# Reading a minibinder's interface with a CHRD domain

A threonine sits on a loop of our target, a bacterial CHRD domain-containing protein, with side chains of a 63-residue helical minibinder gathered around it.

Target sequence: MRSACVAAAVLLAVASCSQTPKVETDPETGRVDVDVEAPGAEESWSGNLSPVGGSGVSGTATARGMGDATHSTVTIRGGRSGGVHPWHIHEGTCGDANAPIVGPASAYPPLNVGSGGTATAQAHVPVELNEARRYIVNVHASPTNLGTIVACGVLDD

Starting binder: LISPAEVFKKLVEKNPGKASIYQYYYEKFMDDPEALEKFLEENGSKSAEVREMYEVYKELKAQ

Computed backbone of the complex, before any changes:
């Protein structure tokens, strides 16, 4: 598992794992990029979420290391308006609806599908992902039916 | 009221392969046994796993 050494764009990559304060001064109001937290060598994962079982639900997922935690974002489309889909990072492979959830389930706010069939959600998971392990994102059918997966994707680093 | 921890423990003992699903509900209700009871009464037929939880709940309540 790699340590969370921080680096920022435009940027002062600090050589040592100890540092980096890097508060960027990209003050041009363009985008503020105070992401000293995004070390150039930090782990990041991404993947596409493919529909399962003919659900029509697809999307993307990312996860990024942040010291001893992981920030993850999921976006889906093709959902039923008003649908509520729990989602989690799991350790395992797609097709395993029972793979263990990474971190507490409460770290993952559900996806709430809007009138256009889309949803996005973010999680701050107090667990660092380990490159030696395999991770997926499952999107579950509803808060009362976790055993049915409507979309899944592998998080690749 | 039945403890969410006891329901979760018994569920995992009966079906260890579904522990991750049961853990989701345990985390949701672990500090609120009244909410667990209402949830199971309202949703006990909505999926296999919630039905399993409701059956265990009823078994424990009958003791």
């Amino acid at each position: 598992m790699r340590s969370a050494c921080v680096a920022a764009a435009v940027l002062l990559a600090v050589a040592s794992c100890s540092q980096t304060p890097k508060v960027e001064t990209d003050p041009e109001t363009g985008r503020v990029d105070v992401d000293v937290e995004a070390p150039g060598a930090e782990e990041s994962w991404s993947g596409n979420l493919s529909p399962v079982g003919g659900s029509g639900v697809s999307g993307t997922a990312t996860a990024r290391g942040m010291g001893d935690a992981t920030h993850s974002t999921v976006t889906i489309r093709g959902g039923r308006s008003g649908g509520v889909h729990p989602w989690h990072i799991h350790e395992g492979t797609c097709g395993d609806a029972n793979a263990p959830i990474v971190g507490p389930a409460s770290a993952y706010p559900p996806l709430n599908v809007g009138s256009g069939g889309t949803a996005t959600a973010q999680a701050h998971v107090p667990v660092e992902l380990n490159e030696a392990r395999r991770y997926i994102v499952n999107v579950h059918a509803s808060p009362t039916n976790l055993g049915t997966i409507v979309a899944c994707g592998v998080l690749d680093d | 009221l039945i403890s969410p921890a006891e329901v979760f423990k018994k569920l995992v003992e009966k079906n260890p392969g579904k522990a991750s699903i049961y853990q989701y509900y345990y985390e949701k209700f672990m500090d609120d046994p009244e909410a667990l009871e209402k949830f199971l009464e309202e949703n006990g037929s909505k999926s296999a796993e919630v039905r399993e939880m409701y059956e265990v709940y009823k078994e424990l309540k009958a003791q």

That threonine is target T144. Every mutation is made in the binder, on the running best. All structures and outcomes here are computed predictions, not measurements.

## Round 1: Y24H

Problem: Binder Y24, on helix 2, rests against target P86, H88 and L146. Would Y24H make predicted binding worse or better?

Solution: Far worse. The variant finds no reliable placement, suggesting that the starting interface depends on the larger ring. We keep the starting design.

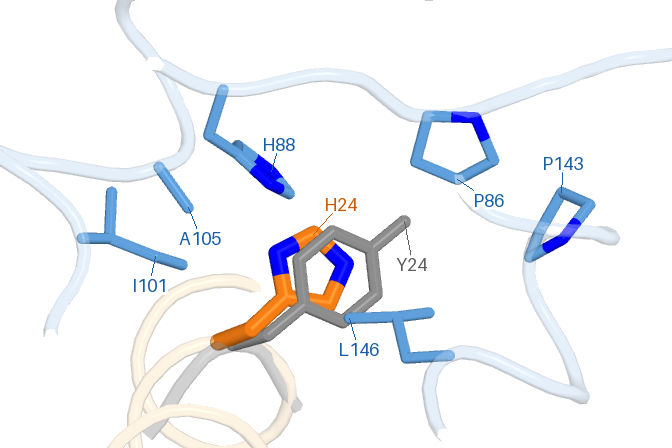
Y24H overlaid near target P86, H88 and L146, with the old side chain gray, the new orange and target residues blue. Each close-up shows one of several predicted models, with close polar atoms joined by dashes; only those that persist from model to model count as bonds in the text.

## Round 2: N43Y

Problem: Binder N43, on helix 3, touches target T144. Is modelled binding worse or better with N43Y?

Solution: Far better, and we carry it forward. Y43 still touches T144, perhaps covering it more fully. Binder E49 gains contacts with target N145 and L146, while binder K46 leaves T144 and binder S47 leaves N145.

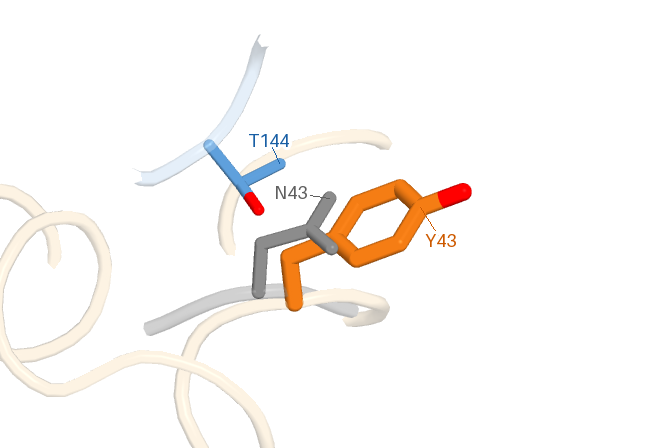
N43Y beside target T144.

## Round 3: V50H

Problem: Binder V50, on helix 4, also meets target T144. Should we expect V50H to bind better or worse than the running best?

Solution: Much worse, with no dependable docking. A bulkier, polar ring probably cannot fit where valine does.

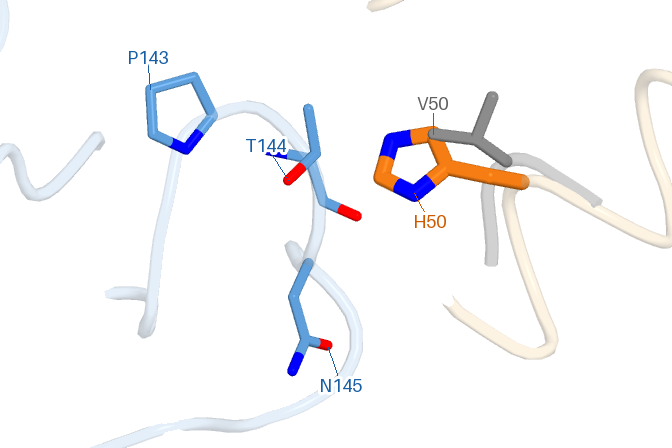
V50H overlaid near target P143, T144 and N145.

## Round 4: I21V, Y25S and Y43T

Problem: On helix 2, binder I21 touches target L146 and G147, while Y25 touches L146 and hydrogen-bonds to the P143 and T144 backbone. Binder Y43 meets T144. Would I21V, Y25S and Y43T leave predicted binding unaffected?

Solution: No, it drops sharply, and no clear pose emerges. Each side chain shrinks, plausibly loosening the packing, but this round cannot apportion blame.

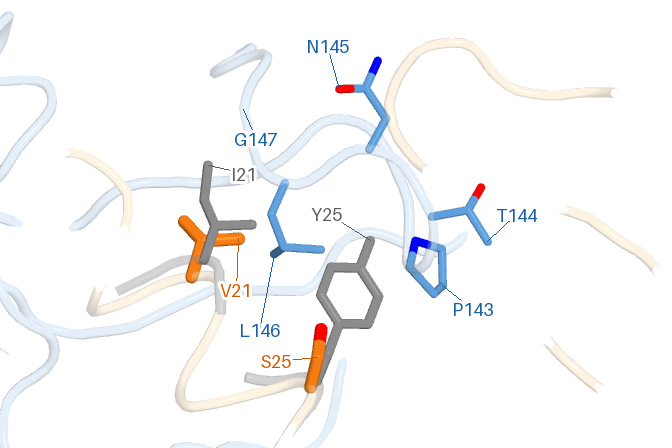
I21V and Y25S overlaid near target P143 through G147.

## Round 5: Q23D, Y25Q and E49D

Problem: Binder Q23 (helix 2) hydrogen-bonds to the target backbone at G103, Y25 at P143 and T144, and E49 (helix 4) at L146 and G147. Do Q23D, Y25Q and E49D help or harm computed binding?

Solution: They harm it greatly. The binder sits differently: D23 has no lasting contact, Q25 meets target G54 and S55, and D49 meets target G53. The shorter side chains may no longer reach the original partners.

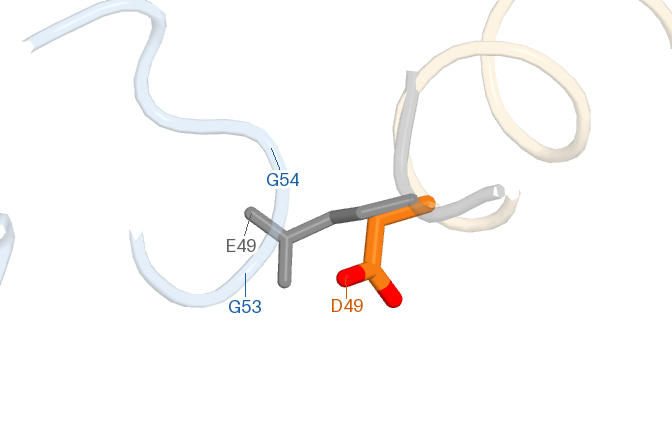
E49D near target G53 and G54, with the old binder overlaid.

## Round 6: Y24W

Problem: Binder Y24 now lies against target P86 and L146. Does Y24W enhance predicted binding?

Solution: No, it reduces it severely. The placement becomes uncertain, perhaps because tryptophan's double ring is too large here.

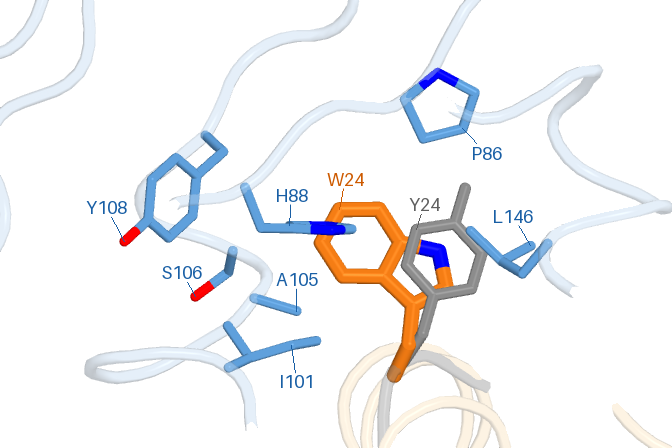
Y24W overlaid near target P86, H88 and L146.

## Round 7: P16L

Problem: Binder P16, in a loop, only grazes target N98. Would P16L make modelled binding worse or better?

Solution: Worse, although the L16 backbone hydrogen-bonds to N98. Losing proline's rigidity may cost more than that bond returns.

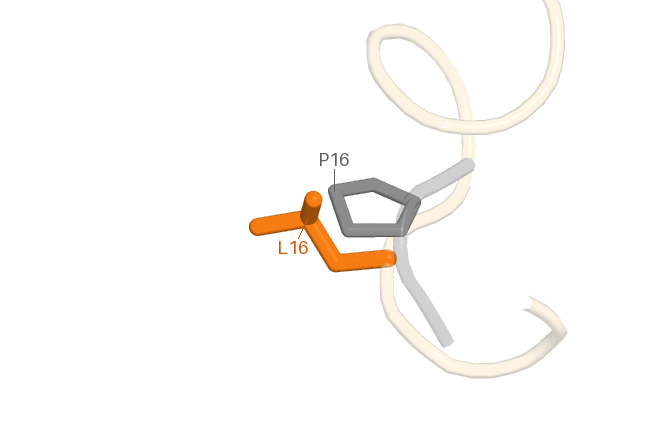
P16L, with no target residue close enough to draw.

## Round 8: Y24H

Problem: With Y43 in place, binder Y24 contacts target P86 and L146. Is predicted binding worse or better with Y24H?

Solution: Better, and H24 joins the running best. It keeps both contacts, adds target A105 and hydrogen-bonds to target H88. Only N43Y separates this variant from round 1's, so Y43 may steady the binder enough for the smaller ring to form that bond.

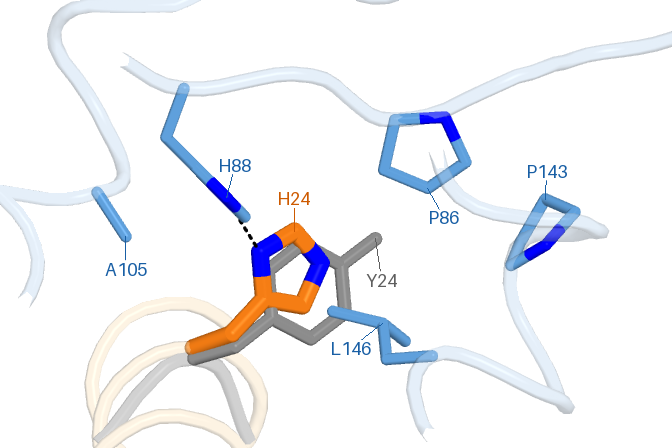
Y24H among target P86, H88, A105 and L146.

## Round 9: S20Y, Q23Y and H24Y

Problem: On helix 2, binder S20 and Q23 touch target I101, Q23 bonds to target G103, and H24 to target H88. Should a variant with S20Y, Q23Y and H24Y bind better or worse than the running best?

Solution: Far worse, in the prediction, with no convincing pose. Three tyrosines may crowd this face, though their effects cannot be separated.

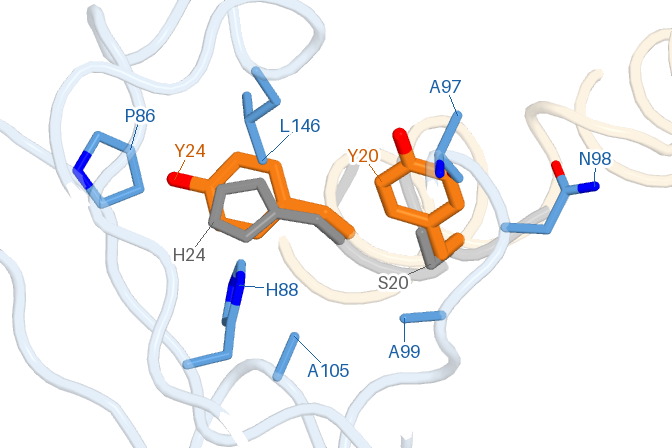
S20Y and H24Y overlaid near target H88, N98 and L146.

## Round 10: H24F

Problem: Binder H24 bonds to target H88 and touches P86, A105 and L146. Is it true that H24F leaves computed binding unaffected?

Solution: No, it drops. F24 retains only P86 and L146. Phenylalanine lacks ring nitrogens, so the missing hydrogen bond is a likely cause.

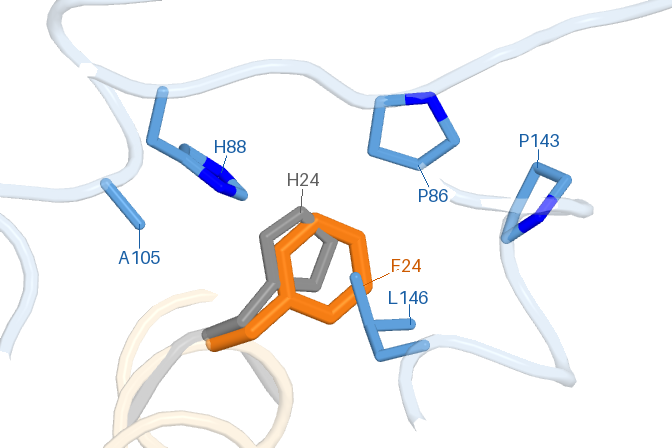
H24F among target P86, H88, A105 and L146.

## Round 11: D31N

Problem: Binder D31, in a loop, makes no lasting contact with the target. Does D31N help or harm predicted binding?

Solution: Neither, really. N31 is equally uninvolved, so this charge seems to matter little. We keep D31.

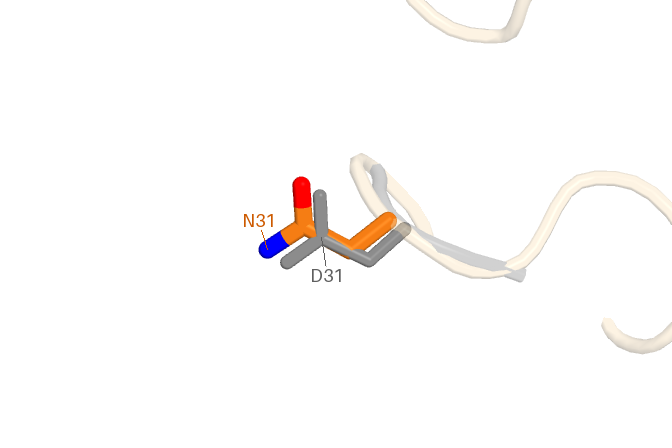
D31N, with no target residue close enough to draw.

## Round 12: F39Y

Problem: Binder F39, on helix 3, leans on target T144. Does F39Y enhance modelled binding?

Solution: No, it reduces it greatly. Y39 hydrogen-bonds to the backbone of target P143 but gives up T144. Accommodating the hydroxyl may pull the ring away from more valuable packing.

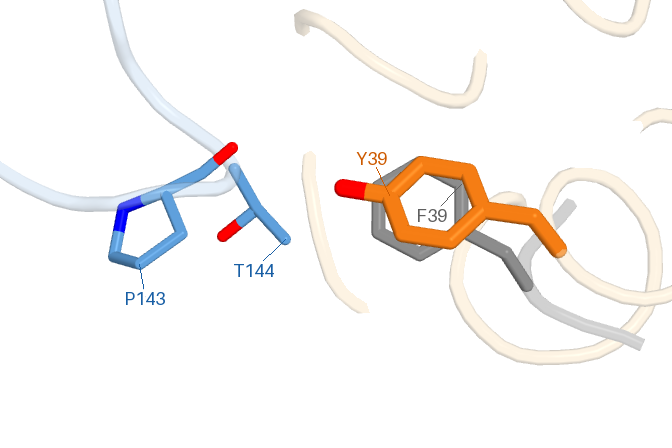
F39Y beside target P143 and T144.

## Round 13: A19S

Problem: Binder A19, on helix 2, has no consistent target partner. Would A19S make predicted binding worse or better?

Solution: Neither. S19 finds no partner either, which probably explains the indifference. A19 stays.

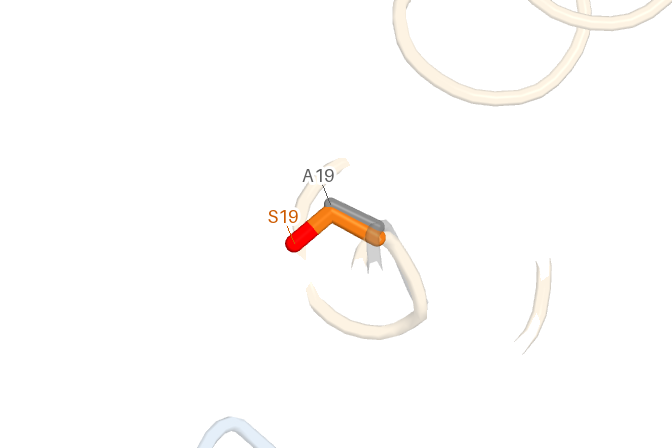
A19S, with no target residue close enough to draw.

## Round 14: Y25F

Problem: Binder Y25 touches target L146 and hydrogen-bonds to the P143 backbone. Is computed binding worse or better with Y25F?

Solution: Far worse. F25 keeps L146 but loses the bond, and a new one from binder E49 to target N145's backbone does not compensate. A hydroxyl thus appears valuable here, although costly at binder position 39.

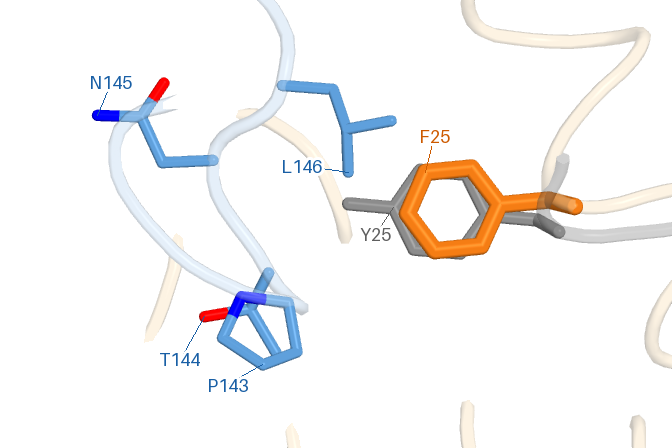
Y25F beside target P143 through L146.

## Round 15: S20I, H24W and F39Y

Problem: Binder S20 touches target I101, H24 bonds to target H88, and F39 meets target T144. With S20I, H24W and F39Y, should we expect better or worse binding than the running best?

Solution: Much worse, with no trustworthy placement. W24 and Y39 each fare badly alone in earlier rounds, so both are suspects. The effect of I20 is unknown.

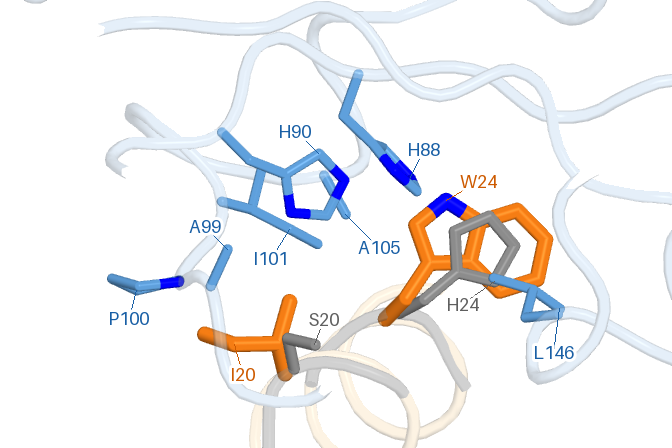
H24W and S20I overlaid near target H88, I101 and L146.

## Round 16: Y43T

Problem: Binder Y43 lies against target T144. Would Y43T alone leave predicted binding unaffected?

Solution: No, it falls steeply, and the binder has no settled position. Like the original asparagine, threonine probably offers too little surface to match the ring.

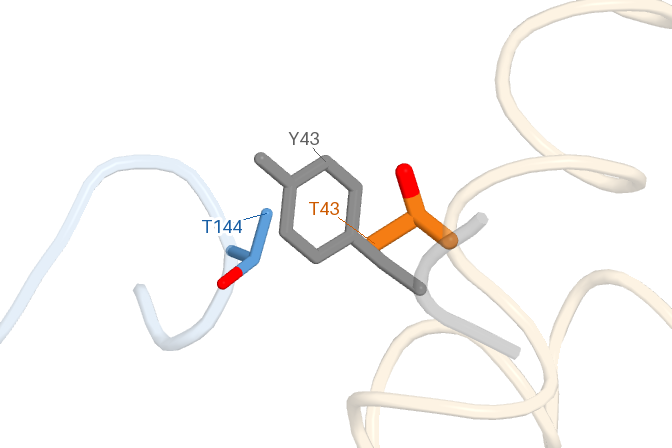
Y43T overlaid near target T144.

## Round 17: S47Y

Problem: Binder S47, in a loop, hydrogen-bonds to the backbone of target T144. Does S47Y help or harm modelled binding?

Solution: It harms it badly. Y47 holds no stable contact, and the binder shifts, separating its Q23 from target G103 and its Y43 from T144. Tyrosine is probably too long to put a hydroxyl where serine does.

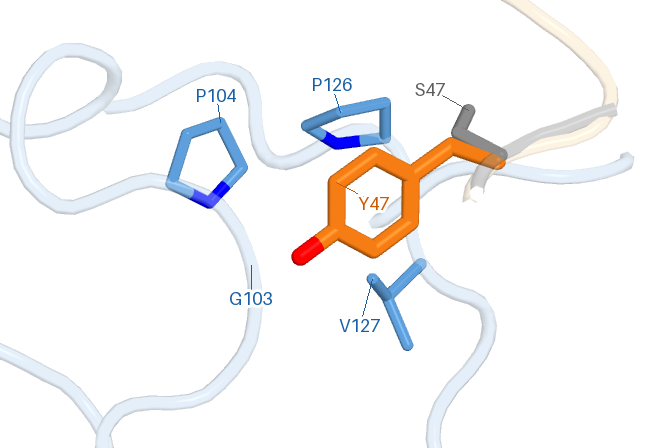
S47Y near target G103, P104, P126 and V127, with the old binder overlaid.

## Round 18: A19S, S20H and K28Q

Problem: On helix 2, binder S20 touches target I101, while A19 and K28 lack regular partners. Do A19S, S20H and K28Q enhance predicted binding?

Solution: Yes, and we keep all three. H20 retains I101, adds target N98 and hydrogen-bonds to the A97 backbone, while S19 and Q28 remain unengaged. Histidine's longer reach is a plausible explanation, but no variant isolates it.

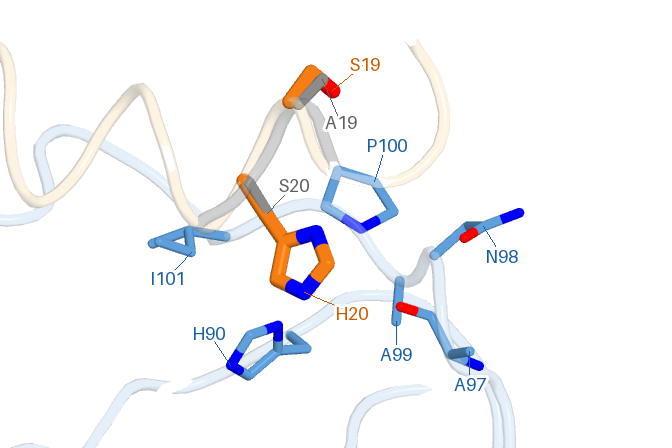
S20H and A19S, with target A97, N98 and I101.

## What this target wants from a binder

The overall best design comes from round 18. It carries A19S, S20H, Y24H, K28Q and N43Y, and is predicted to bind far better than the start, with a confidently modelled interface.

Final binder: LISPAEVFKKLVEKNPGKSHIYQHYYEQFMDDPEALEKFLEEYGSKSAEVREMYEVYKELKAQ

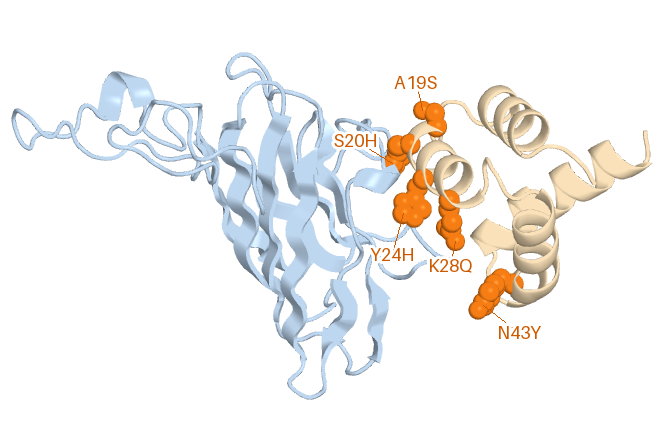
The final complex, with the target pale blue, the binder pale orange and side chains that differ from the start as orange spheres.

Around target T144, the predictions favor close packing from binder F39, Y43 and a compact V50. They also favor side chains that reach this loop's backbone, namely the hydroxyls of binder Y25 and S47 and the carboxylate of E49, while nonpolar I21 rests on target L146.

Along binder helix 2, they favor H24 facing target H88, provided Y43 is present. Binder H20, Q23 and E27 add hydrogen bonds to target A97, G103, and A105 and S106, respectively, though none is tested alone.

The predictions argue against bulky replacements at binder positions 47 and 50, tryptophan or phenylalanine at 24, a small residue at 43, and leucine in place of P16. They also judge each hydroxyl by its setting: keep it at 25 and leave it off at 39.